# Side-chain swaps in a minibinder against a DUF5615 protein

The target was a DUF5615 domain-containing protein from Katanobacteria. Its site comprised a strand near the C-terminus, a neighbouring helix and adjoining loops. A 69-residue minibinder paired its first strand with that target strand.

Target sequence: MLKLLLDANISPETARFIRSLNINTKSLIEENLSGITDEEVVALAKKEKQVILTFDFDFGYIYQLKEQDKLGVVVLRIKDQTVESANSHLERFFNYIKQKKLNLSDTMAIIEEDKYRIHQKHK

Starting binder: MSALERVKEVLKELYGPVDAEIILEFNLKKNSWIVEINFGGMTKTVEVSDDEFFEPRDEIFYFFRYLRR

This is the structural model for those sequences.
Amino acid sequence: MLKLLLDANISPETARFIRSLNINTKSLIEENLSGITDEEVVALAKKEKQVILTFDFDFGYIYQLKEQDKLGVVVLRIKDQTVESANSHLERFFNYIKQKKLNLSDTMAIIEEDKYRIHQKHK
Amino acid sequence: MSALERVKEVLKELYGPVDAEIILEFNLKKNSWIVEINFGGMTKTVEVSDDEFFEPRDEIFYFFRYLRR
Repeated sequence: MLKLLLDANISPETARFIRSLNINTKSLIEENLSGITDEEVVALAKKEKQVILTFDFDFGYIYQLKEQDKLGVVVLRIKDQTVESANSHLERFFNYIKQKKLNLSDTMAIIEEDKYRIHQKHK
Repeated sequence: MSALERVKEVLKELYGPVDAEIILEFNLKKNSWIVEINFGGMTKTVEVSDDEFFEPRDEIFYFFRYLRR
């Protein structure tokens, strides 16, 4: 079952929207954790087996692609970062993930305007 | 079983434990996948429809067999 941790650059309005899609969702803003370090965010997500959602591509690259440990990250790499635009892209993406039963654990998924990119290292 | 997990199983079956980088790109306009696999200094790429990616025929996986040769 998918569990999300929303980075502080994602609006609490988006957290409410994602919950309406029946996805377990926690927001750093709603938890008063906006000030914790990137390392602390990663540690929290790993402990709670959450996939991190963020606008920050460099965060995803640094922590998911270089980490040997299991970590799932979804990056919104879109030009229009308004709540309405983000919610629209996320709804399409999560409906697709649910329909296809794709597992986002230990992956870096990048949502772009016309494509999804999914990276995973396999050992 | 997801298509990604099936790819991993095929690699393990054919080549044993091997470090690989798997890059999947779904084109929303074409409704198709590009599957890129990098391992052992080699790169294999195949484009498949969305339906074929999730309901693959054995023929799709035969391309990976030639990596042994």

Nothing was measured in a laboratory; structures and outcomes alike were computed. Each mutant was built on the running best and compared with it. Below, residues numbered up to 69 are the binder's, and higher numbers are the target's.

## The paired strand and its flanks

The first swap, E25W, replaced a strand glutamate that formed salt bridges with target Lys115 and Arg117. This mutant was predicted to fall far short of the starting design in binding. It could not be placed confidently on the target, probably because a bulky, neutral ring could not replace an acid beside two positive charges.

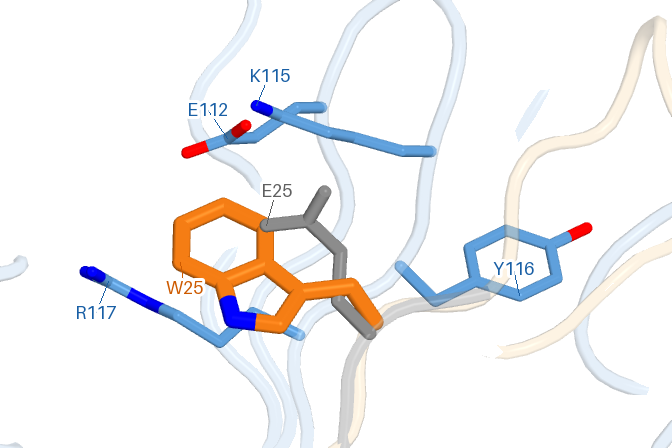
E25W near target Lys115 and Arg117, with the old side chain gray, the new one orange and target residues blue. Throughout, dashed lines are the polar contacts of just the one model drawn; some don't hold up in repeat predictions, and the text doesn't count them.

K8R and L28F came together. Lys8, in the first helix, contacted target Gln120 and His122, while loop residue Leu28 lay against Arg92, Asp114, Lys115 and Tyr116. With both applied, predicted binding was reduced. Arg8 added a hydrogen bond to His122 and Phe28 reached Glu113, but Glu25 lost its bridge to Arg117, which may have outweighed those gains.

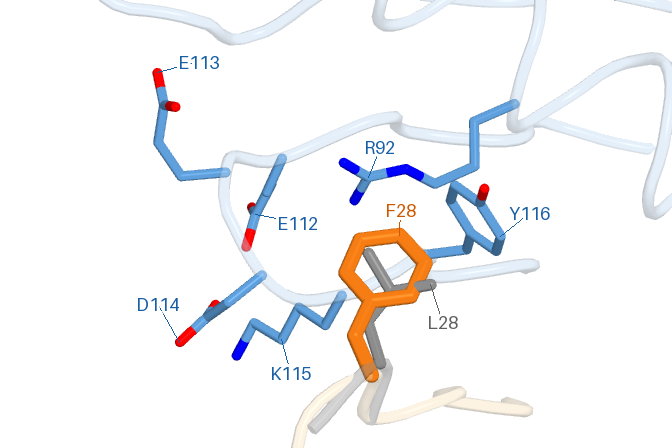
L28F beside target Arg92, Glu113, Asp114 and Tyr116.

L4M, E21A and K29M replaced two residues that only grazed the target, along with Lys29, a loop partner of target Asp114. Following these swaps, the binder was expected to bind far more weakly. No reliable arrangement emerged. Losing the Lys29 salt bridge was a plausible cause, though it was not isolated.

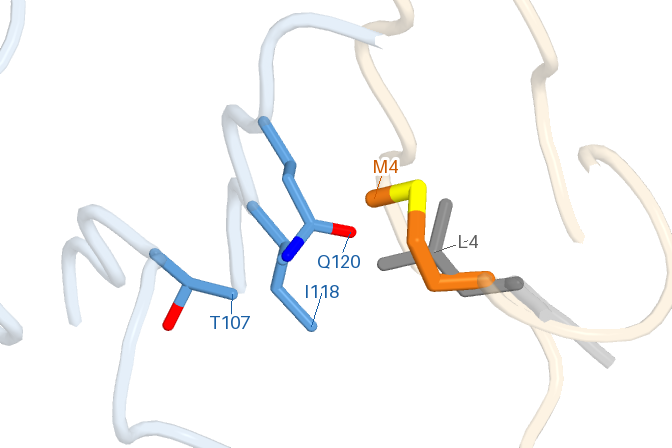
L4M near target Thr107, Ile118 and Gln120.

D50Y replaced a second-helix aspartate that hydrogen-bonded to target Tyr96 and paired with Lys100. Checked in silico, it looked like a major downgrade. The binder's placement became uncertain, suggesting that this spot needed a negative charge or lacked room for a ring.

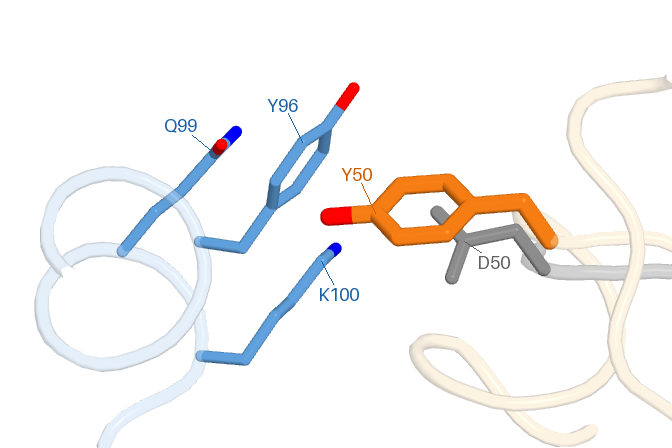
D50Y beside target Tyr96, Gln99 and Lys100.

I23F, L24Q and E25Y altered the strand's middle, where Ile23 touched target His119, Leu24 paired backbones with Ile118, and Glu25 bridged Lys115 and Arg117. Given these swaps, modelled binding dropped sharply. No dependable complex formed. Removing the acid might have sufficed, as with E25W, but the other swaps could have contributed.

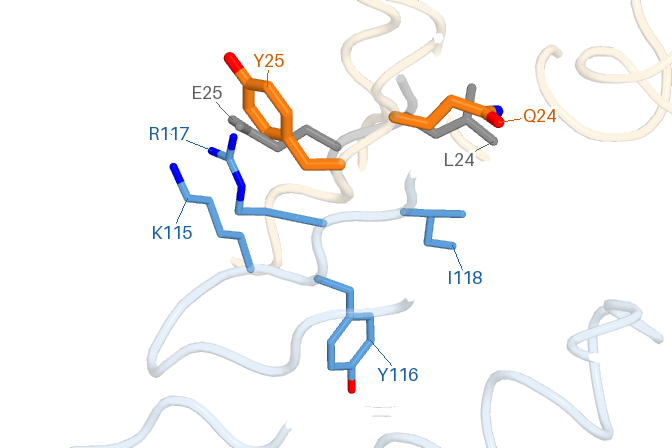
E25Y and L24Q opposite target Lys115, Tyr116, Arg117 and Ile118.

L28I changed the branching of the loop leucine lying against target Arg92, Asp114, Lys115 and Tyr116. The computed verdict was neutral for binding, so the starting design remained the running best. Ile28 kept those contacts and the backbone bond to Asp114, suggesting that either aliphatic shape fitted.

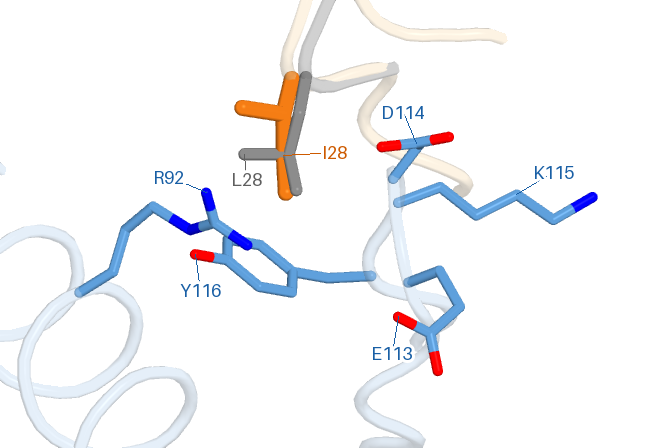
L28I among target Arg92, Asp114, Lys115 and Tyr116.

## The first helix and the sheet

L4P, I23Y and F26L were combined next. Leu4 skimmed target Thr107 and Gln120, Ile23 touched His119, and Phe26 rested against Tyr96 and Tyr116. The mutant was predicted to outperform the running best and replaced it. Tyr23 and Leu26 kept their predecessors' partners, while Pro4 only brushed Gln120. Elsewhere, Leu24 gained packing against Ile118 and Ala20 against His122, and Glu21 hydrogen-bonded to His119. The strand may have settled more closely, but no single swap could be credited.

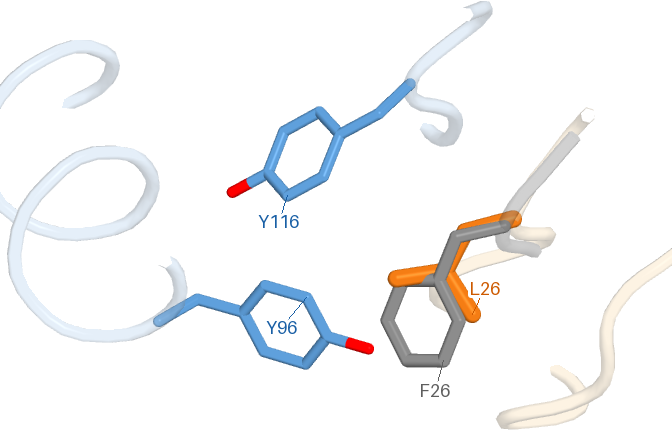
F26L beside target Tyr96 and Tyr116.

P4E, V18A and I22P changed two marginal contacts and Ile22, whose backbone bonded to that of target Gln120. With these applied, computed binding was greatly reduced. The prediction gave no trustworthy binding position. Proline lacks a backbone amide hydrogen, so disrupted strand pairing at position 22 was a likely contributor.

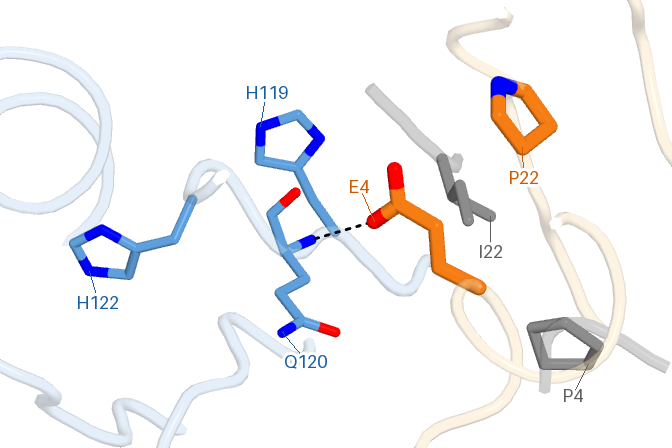
P4E and I22P near target His119, Gln120 and His122.

W33R replaced a second-strand tryptophan that covered target Tyr96 and Ile118. Following this swap, the binder was predicted to bind much more weakly. It no longer docked convincingly, presumably because a flexible, charged side chain was a poor substitute for a broad ring on this largely hydrophobic patch.

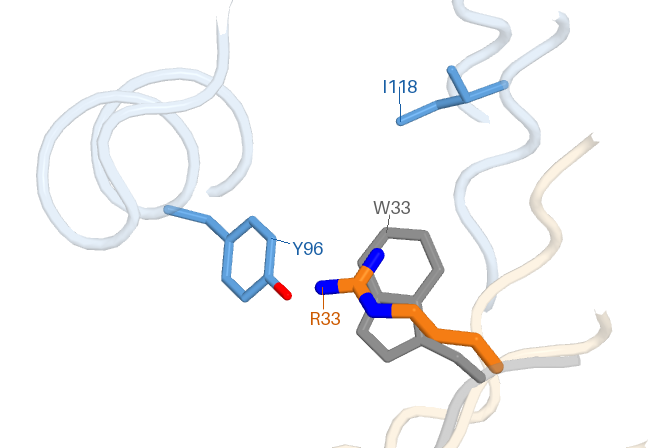
W33R laid onto the earlier design's pose, with target Tyr96 and Ile118.

K8R was then tried alone, replacing the lysine that hydrogen-bonded to target Gln120 and touched His122. In silico it looked like an upgrade, and it was carried forward. Arg8 kept the Gln120 bond and reached Lys123. Met1 gained a backbone bond to Asn103 and Pro4 settled against Thr107 and Ile118, although Ala20 and Glu21 lost hydrogen bonds. Arginine may have reseated the helix. This pointed to L28F as the earlier pair's liability, though the backgrounds differed.

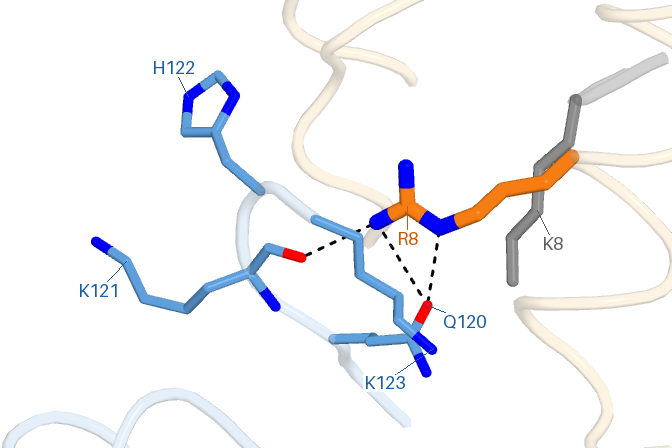
K8R near target Gln120, Lys121, His122 and Lys123.

E21D and N27D altered opposite ends of the first strand. Glu21 by now formed a salt bridge with target Lys121 and touched His122, while Asn27 grazed Asp114 and Lys115. Given both swaps, predicted binding rose, and the mutant became the running best. Asp21 kept the bridge and added hydrogen bonds to His122, whereas Asp27 stayed peripheral. The shorter acid plausibly fitted better, but neither swap was tested alone.

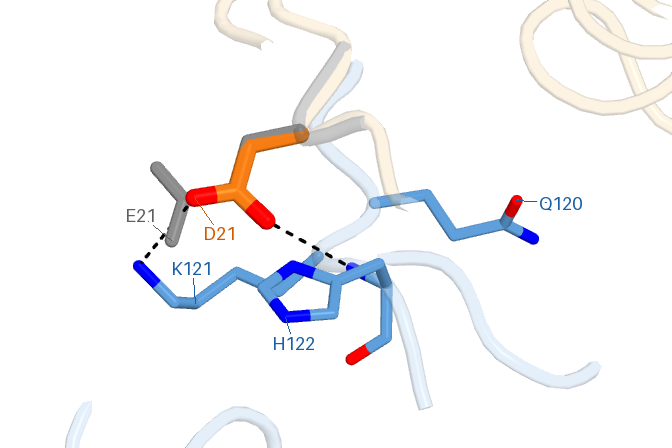
E21D beside target Gln120, Lys121 and His122.

A3M and P4L enlarged the first helix's tip, where Ala3 met target Leu102 and Pro4 met Thr107, Ile118 and Gln120. The modelled verdict was strongly destabilizing for binding. Met3 found no lasting partner, Leu4 made only glancing contact, and Met1 and Arg8 lost hydrogen bonds to the target backbone. The added bulk may have displaced the helix.

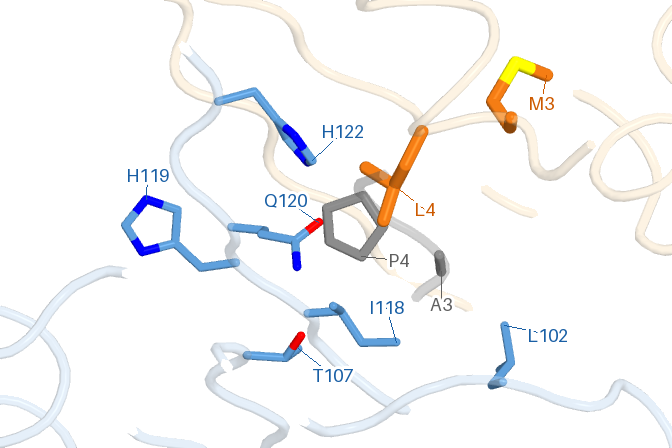
P4L and A3M near target Leu102, Thr107, Ile118 and Gln120.

A3I, A20P and E25D changed the alanine against target Leu102, a loop alanine skimming Gln120 through His122, and the glutamate bridging Lys115 and Arg117. This mutant was predicted to underperform the running best by a wide margin. Ile3 left Leu102, and Met1 and Pro4 lost contacts. Asp25 still touched Lys115 but bridged only Arg117. Crowding at position 3 and shorter reach at position 25 could both have mattered.

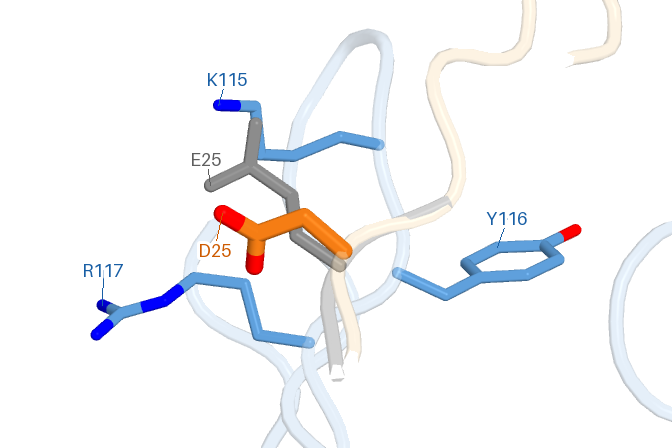
E25D opposite target Lys115, Tyr116 and Arg117.

## The second helix, supporting positions and central strand

D50E lengthened the acid that engaged target Tyr96 and Lys100. With it applied, expected binding was maintained, and the swap was not kept. Glu50 preserved the hydrogen bond and salt bridge and added packing against Lys100. Set beside D50Y, this suggested that the carboxylate mattered more than its exact reach.

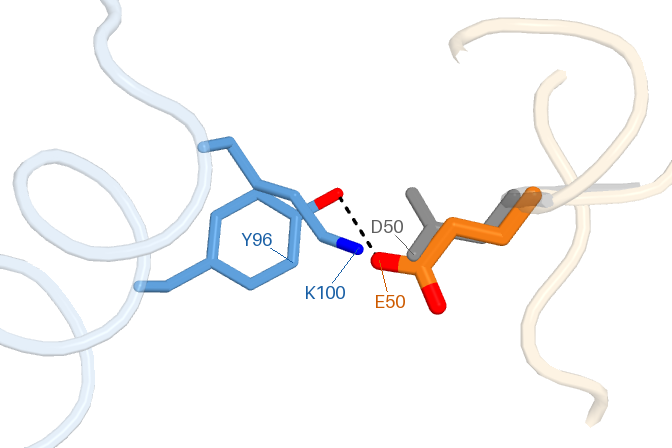
D50E beside target Tyr96 and Lys100.

L11I and I37V altered first-helix and second-strand residues that had no persistent target contact. Following these swaps, the binder was predicted to bind about as strongly as before, and the running best stood. Neither new residue engaged the target, which probably explained the tolerance, although Arg8 lost its bond to the Lys121 backbone.

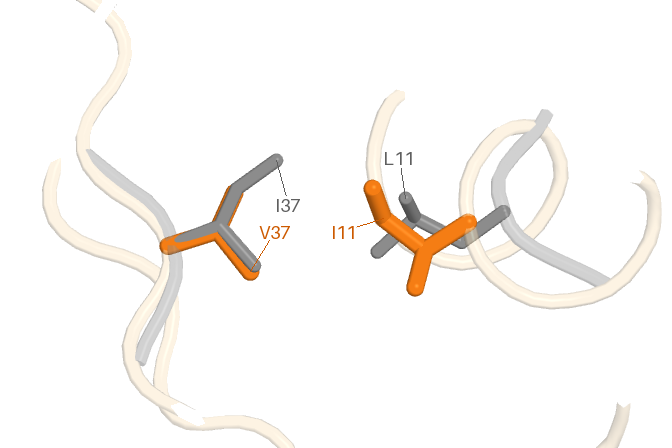
L11I and I37V, with no target residue close enough to be drawn.

E25A, K29Y and F54N replaced the charged partners of target Lys115, Arg117 and Asp114, plus a second-helix phenylalanine resting on Lys100 and Leu102. Checked computationally, the combination looked like a severe downgrade. Its position on the target was unresolved. Losses of charge pairing and hydrophobic cover were likely causes but could not be separated.

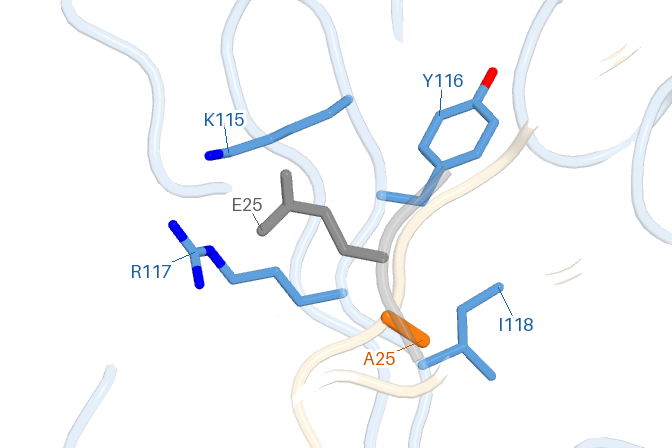
E25A opposite target Lys115, Tyr116, Arg117 and Ile118.

L26T replaced the strand leucine that lay against target Tyr96 and Tyr116 and paired backbones with the latter. Given this swap, predicted binding dropped steeply. No credible bound arrangement remained. Since phenylalanine and leucine had both been accommodated, threonine was probably too short and polar to cover the two rings.

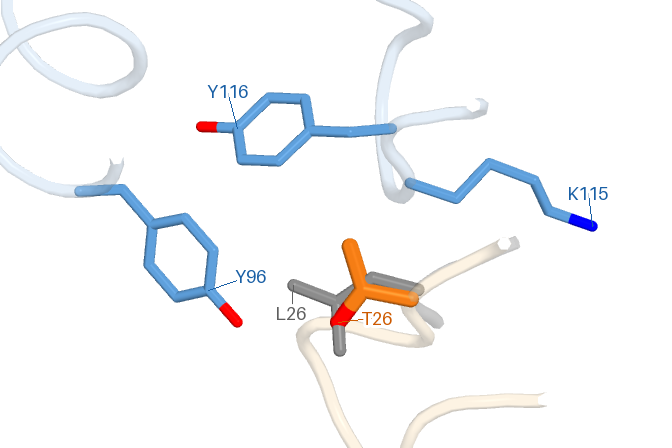
L26T near target Tyr96, Lys115 and Tyr116.

## The whole interface

The overall best design carried L4P, K8R, E21D, I23Y, F26L and N27D. It was predicted to bind far better than the start, with a confidently modelled interface.

Final binder: MSAPERVREVLKELYGPVDADIYLELDLKKNSWIVEINFGGMTKTVEVSDDEFFEPRDEIFYFFRYLRR

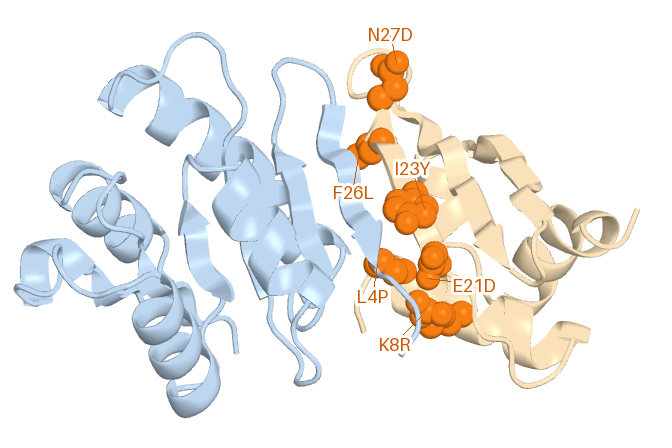
The final complex, with the target pale blue, the binder pale orange and side chains that differ from the start as orange spheres.

The predictions favored a binder whose backbone at positions 22, 24, 26 and 28 paired with target Gln120, Ile118, Tyr116 and Asp114. Around that pairing they favored hydrophobic cover: leucine or phenylalanine at 26, leucine or isoleucine at 28, and tryptophan at 33. Acids suited the target's basic residues, with Glu25 facing Lys115 and Arg117, Asp21 facing Lys121, and either acid at 50 facing Lys100. The first helix fared best with compact Ala3 and Pro4 and a hydrogen-bonding Arg8. Lys29 and Phe54 also carried contacts, though neither was changed alone.

The predictions most clearly disfavored aromatic rings in place of the acids at 25 and 50, a small polar residue at 26, and arginine at 33. On the weaker evidence of combined swaps, they also disfavored proline within the paired strand, phenylalanine at 28, and extra bulk at the first helix's tip.